# Side-chain changes in a minibinder against a Microctonus lipid-recognition protein

The target was the MD-2-related lipid-recognition domain-containing protein from Microctonus.

Target sequence: MSAKVFFILIFCVVTTLQYTPFTACKSGSTPFELRLEGCTKSPCILASGKDVEAECDFAVVADTKDLKPVVLIQLFDESINYPLPEPDACTSLIDNDCPLDEGESVTYTLKMPIPDLSMQLTLHFQFSLMDSKNNTHVCFEFDAKIDN

Starting binder sequence: NDKELTEEELEEVKKMIEEMKELIEKMKEQGMGLEELIKKAEKTIEKVEENFPNVKQKEVQILVLLFAILKQQYKRNQ

Computed backbone of the complex, before any changes:
């Protein structure tokens, strides 16, 4: 085996992809891929009071001029709406702008502050991107253990 | 300090949970009352932590989560 072939094989192994496991919501399309920073297995380990960053690849399900993130944090029987600092998801797309066409492949960049908890909790997150016509373009769920 | 909350304390925590959930849902529409609710929540949590530092009841965990969310949103709107 030549040195060039050996070098190529080593380089390919070093570029392994890291994906975040997620579960489907009851309704809405699932993403093609989720990449939450530092999370390759469930539950994700997130730092209390720090921002988490993620990328979400999805296909647009209907023509839309707008897009908003909806985050629900769930603990036991409680489901709490968790407003993000940037409510306009159109400003957080990679190489795309609204309006979006049905069938377009899009990547949304999530930046989400984690609540500064006084104790360790395991939380269930539901994230979705919705438009003003109530179409759910993507929805996914994941568990996170919040470390202090 | 593994004592459970009294029925009166538990009912107070449940009422505060409901108030915090409503306030989180209406944050963009109402600013009044948030500071007073935060002060009440701080006092209640302080009392719980002082008397029951290892309490693992689900209501306390929910209160801690809601309080953290509310404080963060309040600071964001400052």
């Amino acid at each position: 085996m030549s040195a060039k072939v050996f070098f190529i094989l080593i380089f390919c192994v070093v570029t392994t992809l890291q994906y975040t496991p997620f579960t489907a919501c009851k309704s809405g399309s699932t993403p093609f891929e989720l990449r939450l920073e530092g999370c390759t297995k469930s539950p994700c380990i997130l730092a209390s009071g720090k921002d988490v960053e993620a990328e979400c690849d999805f296909a647009v399900v209907a023509d839309t001029k707008d897009l908003k993130p909806v985050v629900l944090i769930q603990l036991f029987d409680e489901s709490i709406n968790y407003p993000l600092p940037e409510p306009d998801a159109c400003t957080s797309l990679i190489d795309n702008d609204c309006p979006l066409d049905e069938g377009e492949s899009v990547t949304y960049t999530l930046k989400m502050p984690i609540p500064d908890l006084s104790m360790q909790l395991t939380l269930h997150f539901q994230f979705s991107l919705m438009d003003s016509k109530n179409n759910t373009h993507v929805c996914f769920e994941f568990d996170a253990k919040i470390d202090n | 300090n593994d004592k459970e909350l009294t029925e009166e304390e538990l009912e107070e925590v449940k009422k505060m949970i409901e108030e915090m959930k409503e306030l989180i849902e209406k944050m963009k529409e109402q600013g009044m009352g948030l500071e007073e609710l935060i002060k009440k929540a701080e006092k209640t949590i302080e009392k719980v932590e002082e008397n029951f530092p290892n309490v693992k009841q689900k209501e306390v965990q929910i209160l801690v989560l809601l309080f953290a969310i509310l404080k963060q949103q309040y600071k964001r709107n400052q």

All structures and outcomes here were computed predictions, and none was measured in an assay.

## Helix 1 and the face of helix 3

The first design changed binder Glu25 to Asp, and the target was predicted to be bound about as well as by the parent sequence, meaning the best design so far. Both acids only grazed target Asn81 from helix 1, so shortening the side chain probably had little to disturb.

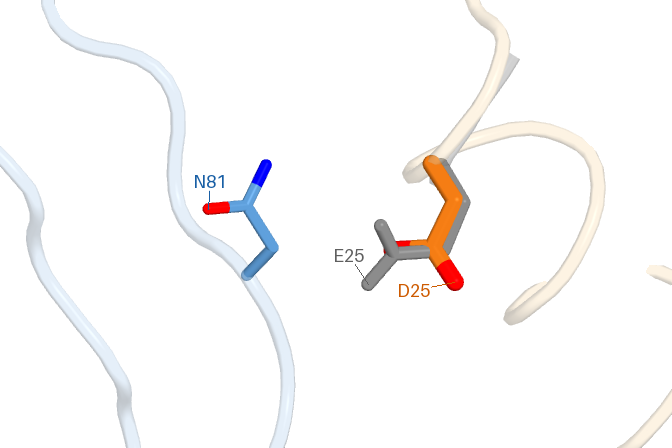
Glu25 to Asp beside target Asn81, with the old side chain gray, the new one orange and the target blue. Here and below, any dashes link polar atoms that lie close in one sampled model; the discussion ignores those that don't recur across predictions.

For Leu65 to Met with Arg76 to Gly, both on helix 3, predicted affinity was essentially unaltered. Methionine kept leucine's hydrophobic contacts with target Ile73, Leu75 and Leu123. Glycine gave up arginine's hydrogen bond to the backbone of target Pro83 and its contact with target Pro85, suggesting that these mattered little, unless the methionine compensated.

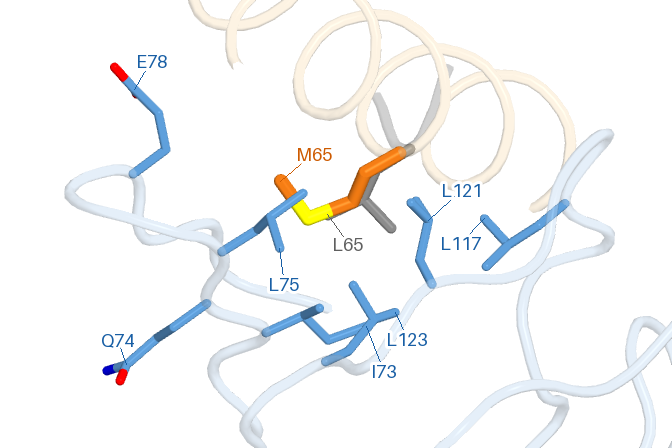
Leu65 to Met, with target Ile73, Leu75, Leu121 and Leu123.

When Arg76 to Lys went into the binder, modelled affinity held. Lysine kept the charge but only brushed target Pro83, Leu84 and Pro85, a further sign that arginine's hydrogen bond was dispensable.

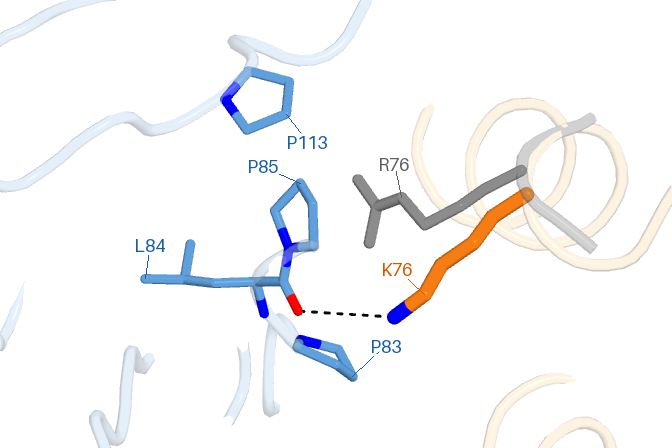
Arg76 to Lys, with target Pro83, Leu84, Pro85 and Pro113.

With Ala68 to Gly and Ile69 to Glu, affinity was estimated to be lower than that of the parent sequence. The alanine had rested against target Pro115 and Leu117, and the isoleucine against target Tyr82 and Pro115. The new complex could not be modelled reliably. Glycine may have loosened helix 3, and glutamate may have suited these largely nonpolar neighbours poorly, but the effects were not separated.

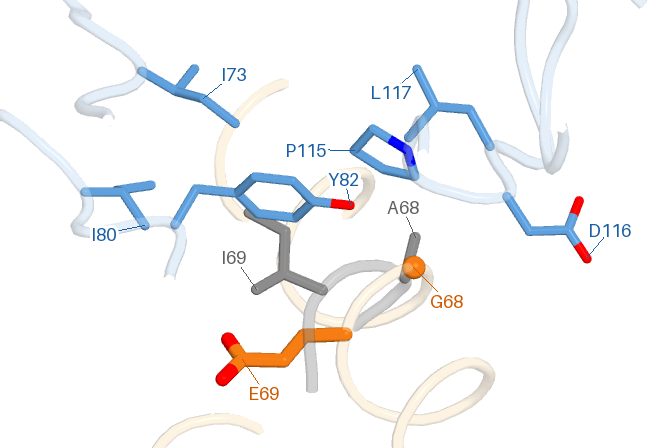
Ala68 to Gly and Ile69 to Glu, with target Tyr82, Pro115 and Leu117.

Leu66 to Tyr with Gln72 to Phe was predicted to leave the binder about as able to bind. Tyrosine kept leucine's contact with target Ile80 and added a hydrogen bond to target Glu78. Phenylalanine stayed against target Tyr82 and reached target Pro113, but lost glutamine's hydrogen bond to that tyrosine. Binder Gln73 also lost its bond to the target backbone, so gains and losses may have cancelled.

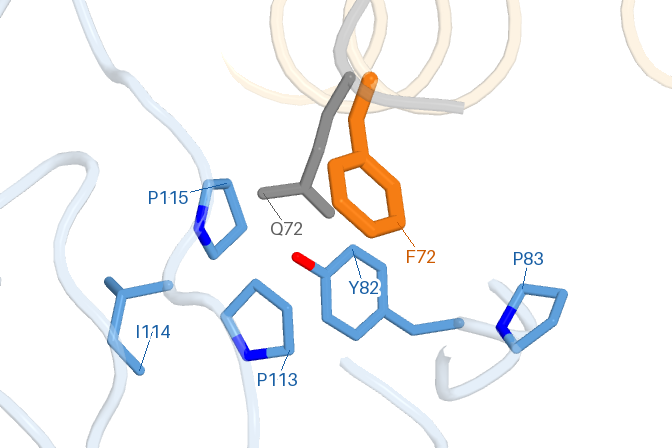
Gln72 to Phe, with target Tyr82, Pro83 and Pro113.

Following Arg76 to Tyr, the target was expected to be bound about as well as by the parent sequence. The ring lay against target Pro85 and Pro113, replacing the hydrogen bond to target Pro83 with aromatic contact for no clear gain.

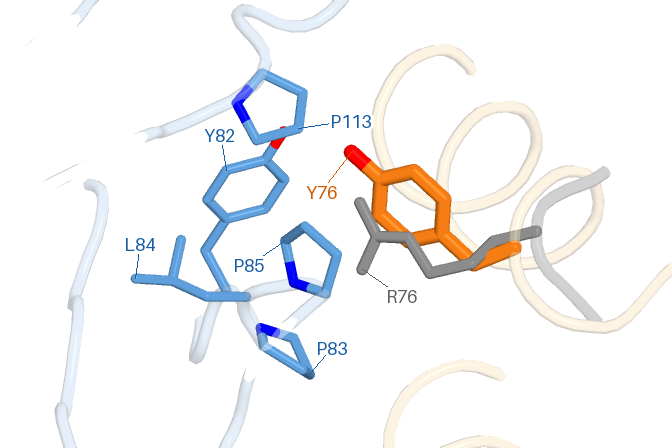
Arg76 to Tyr, with target Pro83, Pro85 and Pro113.

For Leu65 to Glu, predicted affinity was severely compromised. Leucine had nestled among Ile73, Leu75 and Leu123 on the target's strands, and with glutamate the binder had no trustworthy placement. Since methionine had been tolerated, the likely problem was burying a carboxylate in a hydrophobic patch.

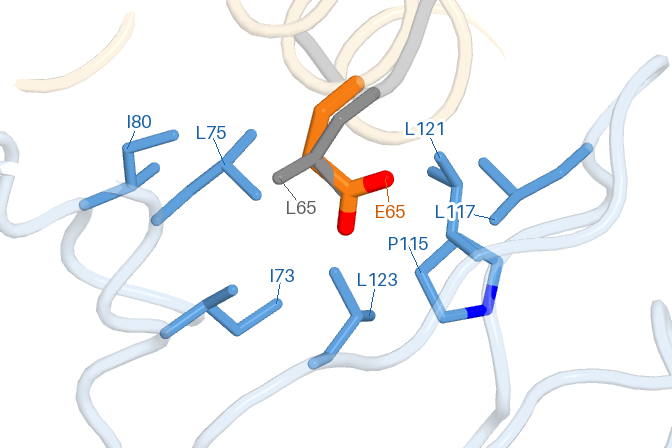
Leu65 to Glu, with target Ile73, Leu75 and Leu123.

## Helix 3 along the target's loops

When Glu4 to Ile and Arg76 to Phe went in together, computed affinity rose, and this design replaced the starting binder as the parent sequence. Binder position 4, in a loop, had no lasting target contact before or after. Phenylalanine traded arginine's hydrogen bond for a nonpolar seat on target Leu84, Pro85 and Pro113. That is a plausible source of the gain, but neither change was tested alone, and the similar tyrosine had not helped.

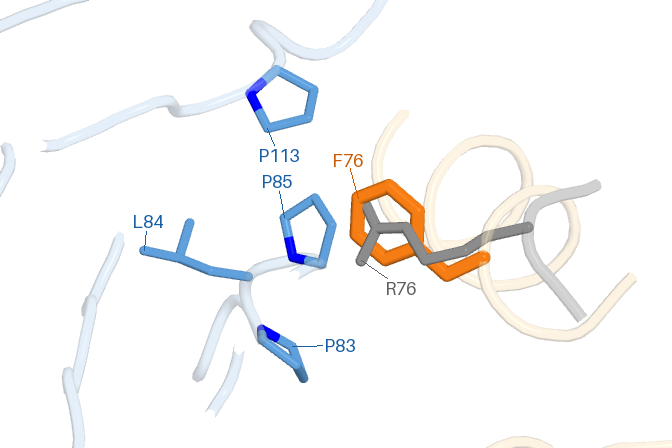
Arg76 to Phe, with target Leu84, Pro85 and Pro113.

The Val64 to Ser design's affinity was estimated to be lower than that of the new parent sequence. Valine had pressed against target Met119, whereas serine only skimmed target Leu117, Ser118 and Met119. A small polar group probably covered this loop less well.

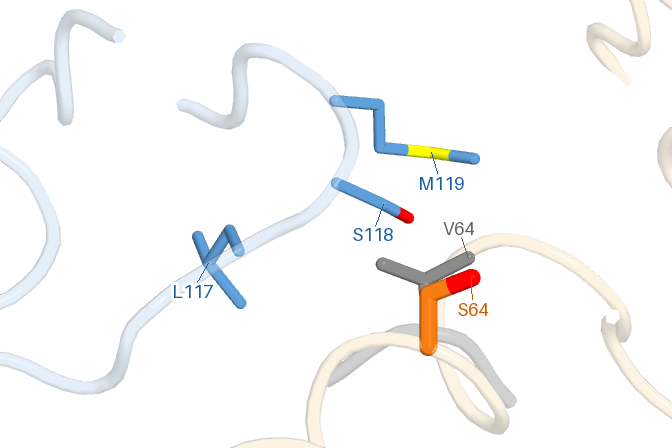
Val64 to Ser, with target Leu117, Ser118 and Met119.

Changing binder Phe76 to Met was predicted to leave binding much the same. Methionine kept the contacts with target Leu84 and Pro85 and exchanged target Pro113 for Pro83, so an aromatic ring seemed unnecessary. The parent sequence retained phenylalanine.

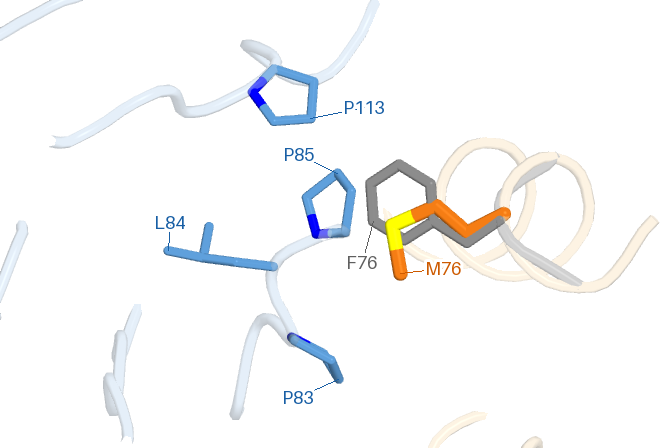
Binder Phe76 to Met, with target Pro83, Leu84, Pro85 and Pro113.

Following Ile69 to Val, the target was predicted to be bound better, and the change was carried forward. Isoleucine had touched target Ile80 and Tyr82, while valine kept only the former. Elsewhere, binder Lys71 gained a hydrogen bond to the backbone of target Asp116, and binder Gln72 settled against target Pro83. The smaller hydrophobic side chain may have let the helix sit more comfortably.

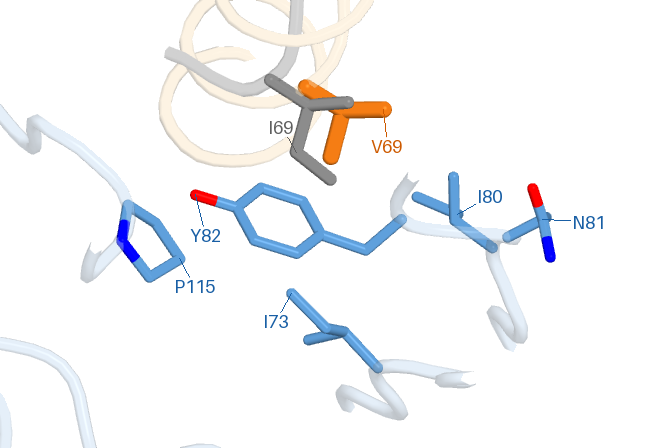
Ile69 to Val, with target Ile73, Ile80 and Tyr82.

For binder Glu49 to Val with Phe76 to Trp, modelled affinity was compromised. Position 49, on helix 2, remained at the fringe near target Ser118. Tryptophan kept the contacts with target Pro83 and Leu84 and added Pro85, but binder Lys71 lost its hydrogen bond and salt bridge to target Asp116. The larger ring may have shifted the helix, although the valine could also have been responsible.

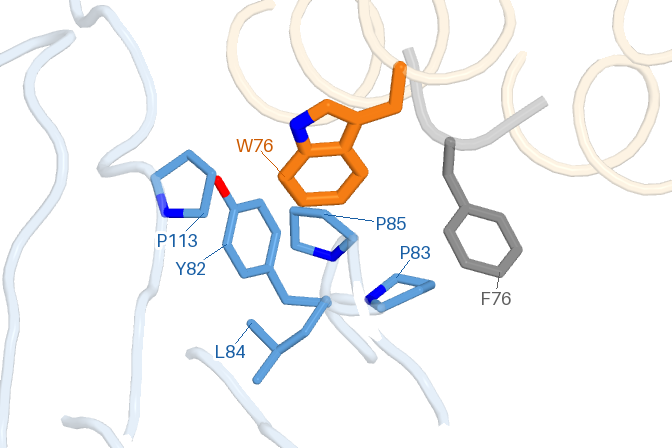
Binder Phe76 to Trp, with target Pro83, Leu84 and Pro85.

When Gln72 to Asn went into the binder, predicted affinity fell. Glutamine had spanned target Tyr82, Pro83 and Pro113 and hydrogen-bonded to the Pro83 backbone. Asparagine reached only target Tyr82, albeit with a hydrogen bond. As both are amides, the lost length was the likely cause.

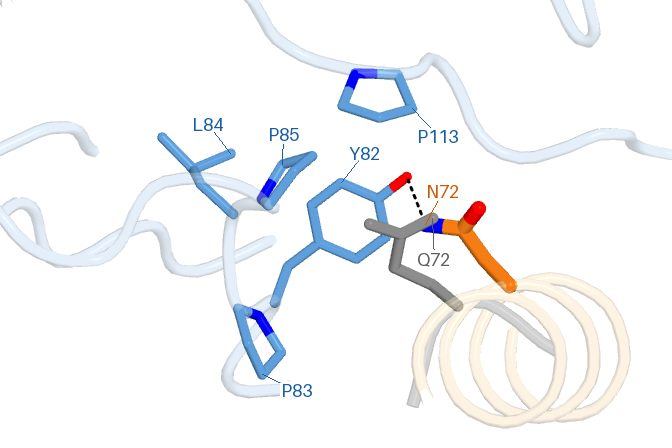
Gln72 to Asn, with target Tyr82, Pro83 and Pro113.

With Val64 to Leu and Val69 to Ser, affinity was estimated to be below that of the parent sequence. Leucine kept target Met119 but lost target Leu117, and serine made only glancing contact with target Ile80, where valine had sat firmly. Either loss of nonpolar contact could have accounted for the result.

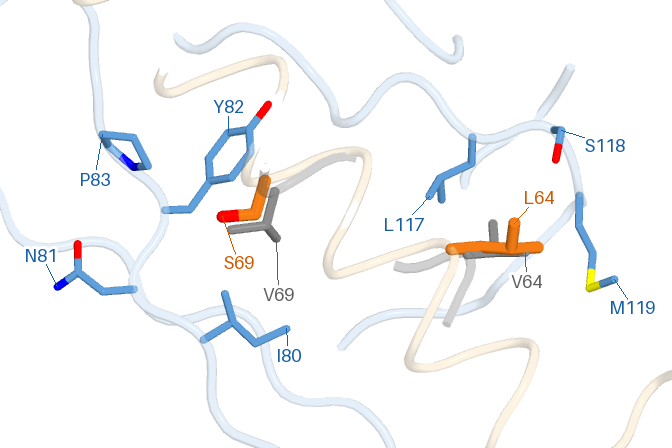
Val64 to Leu and Val69 to Ser, with target Ile80, Tyr82, Leu117 and Met119.

## A binder loop and the flanks of the interface

Leu34 to Asp was predicted to leave the binder better able to bind, and it joined the parent sequence. Neither residue made steady target contact from this loop, so direct contacts did not explain the gain. Target Glu78 switched its salt bridge from binder Lys21 to Lys40, which also met target Ile80, while binder Lys71 let go of target Asp116. An indirect adjustment of the helices was one possibility.

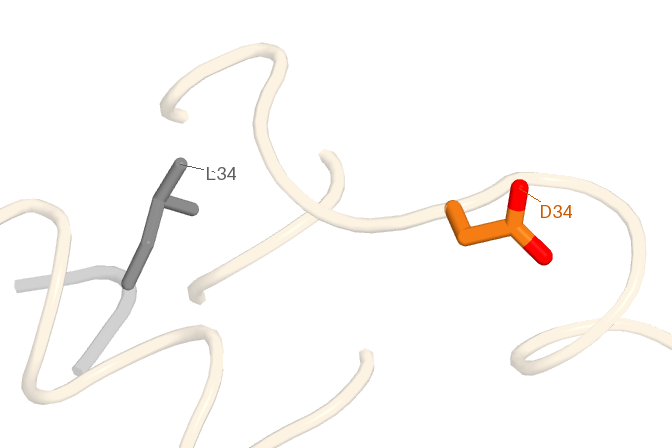
Leu34 to Asp, with the old binder laid onto the new pose and no target residue near enough to draw.

Following Leu66 to Met, the target was expected to be bound about as well as by the parent sequence. Methionine leaned on target Glu78 instead of Ile80. Binder Leu37 took over from Lys40 against target Ile80, perhaps making up the difference.

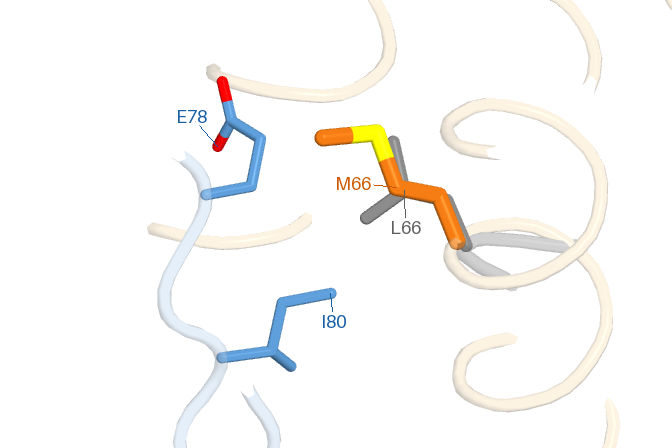
Leu66 to Met, with target Glu78 and Ile80.

For Val64 to Met with Gln72 to Arg, computed affinity was compromised. Methionine kept target Met119 but exchanged target Leu117 for Ser118. Arginine replaced the hydrogen bond to target Tyr82 with bonds to the backbone of target Gly49 and Ile114. These new bonds evidently did not offset the cost, which could have come from either change.

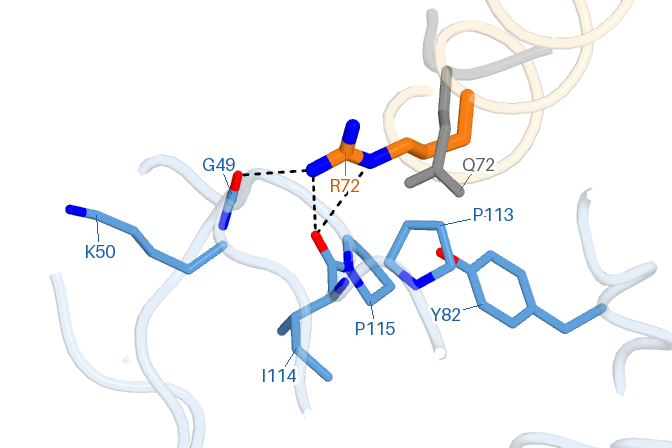
Gln72 to Arg, with target Gly49, Tyr82, Pro113 and Ile114.

## The whole interface

The best design carried Glu4 to Ile, Leu34 to Asp, Ile69 to Val and Arg76 to Phe. It was predicted to bind far better than the starting binder, through a confidently modelled interface.

Final sequence: NDKILTEEELEEVKKMIEEMKELIEKMKEQGMGDEELIKKAEKTIEKVEENFPNVKQKEVQILVLLFAVLKQQYKFNQ

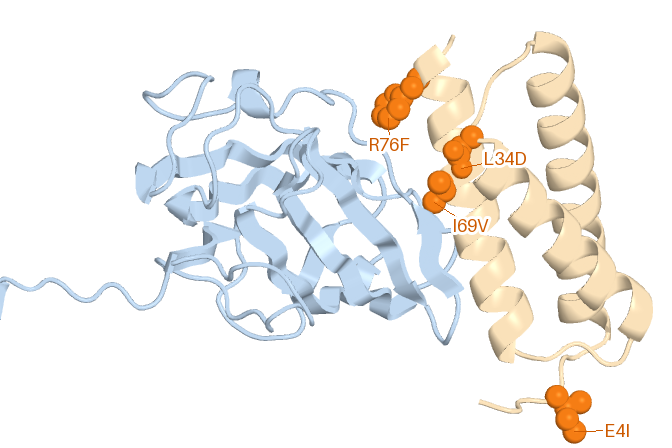
The final complex, with the target pale blue, the binder pale orange and the side chains that differ from the start as orange spheres.

The predictions favored a largely hydrophobic face on binder helix 3. Position 65 suited leucine or methionine against target Ile73, Leu75 and Leu123. Valine did best at position 64, against target Leu117 and Met119, and at position 69, near target Ile80 and Tyr82. Binder Lys58, Gln61 and Ile62 surrounded the target's Phe76 but were never varied.

Toward the edges, the predictions favored glutamine over the shorter asparagine at binder position 72, and phenylalanine or methionine at position 76 beside the target's prolines. Binder position 66 tolerated leucine, methionine or, in a paired change, tyrosine. Binder Lys40 supplied a salt bridge to target Glu78, and aspartate was preferred to leucine at binder position 34, away from the target.

The predictions argued most clearly against glutamate at binder position 65 and serine at 64. Paired changes gave less certain warnings against polar residues at 69, glycine at 68, longer side chains at 64, arginine at 72, tryptophan at 76 and valine at 49.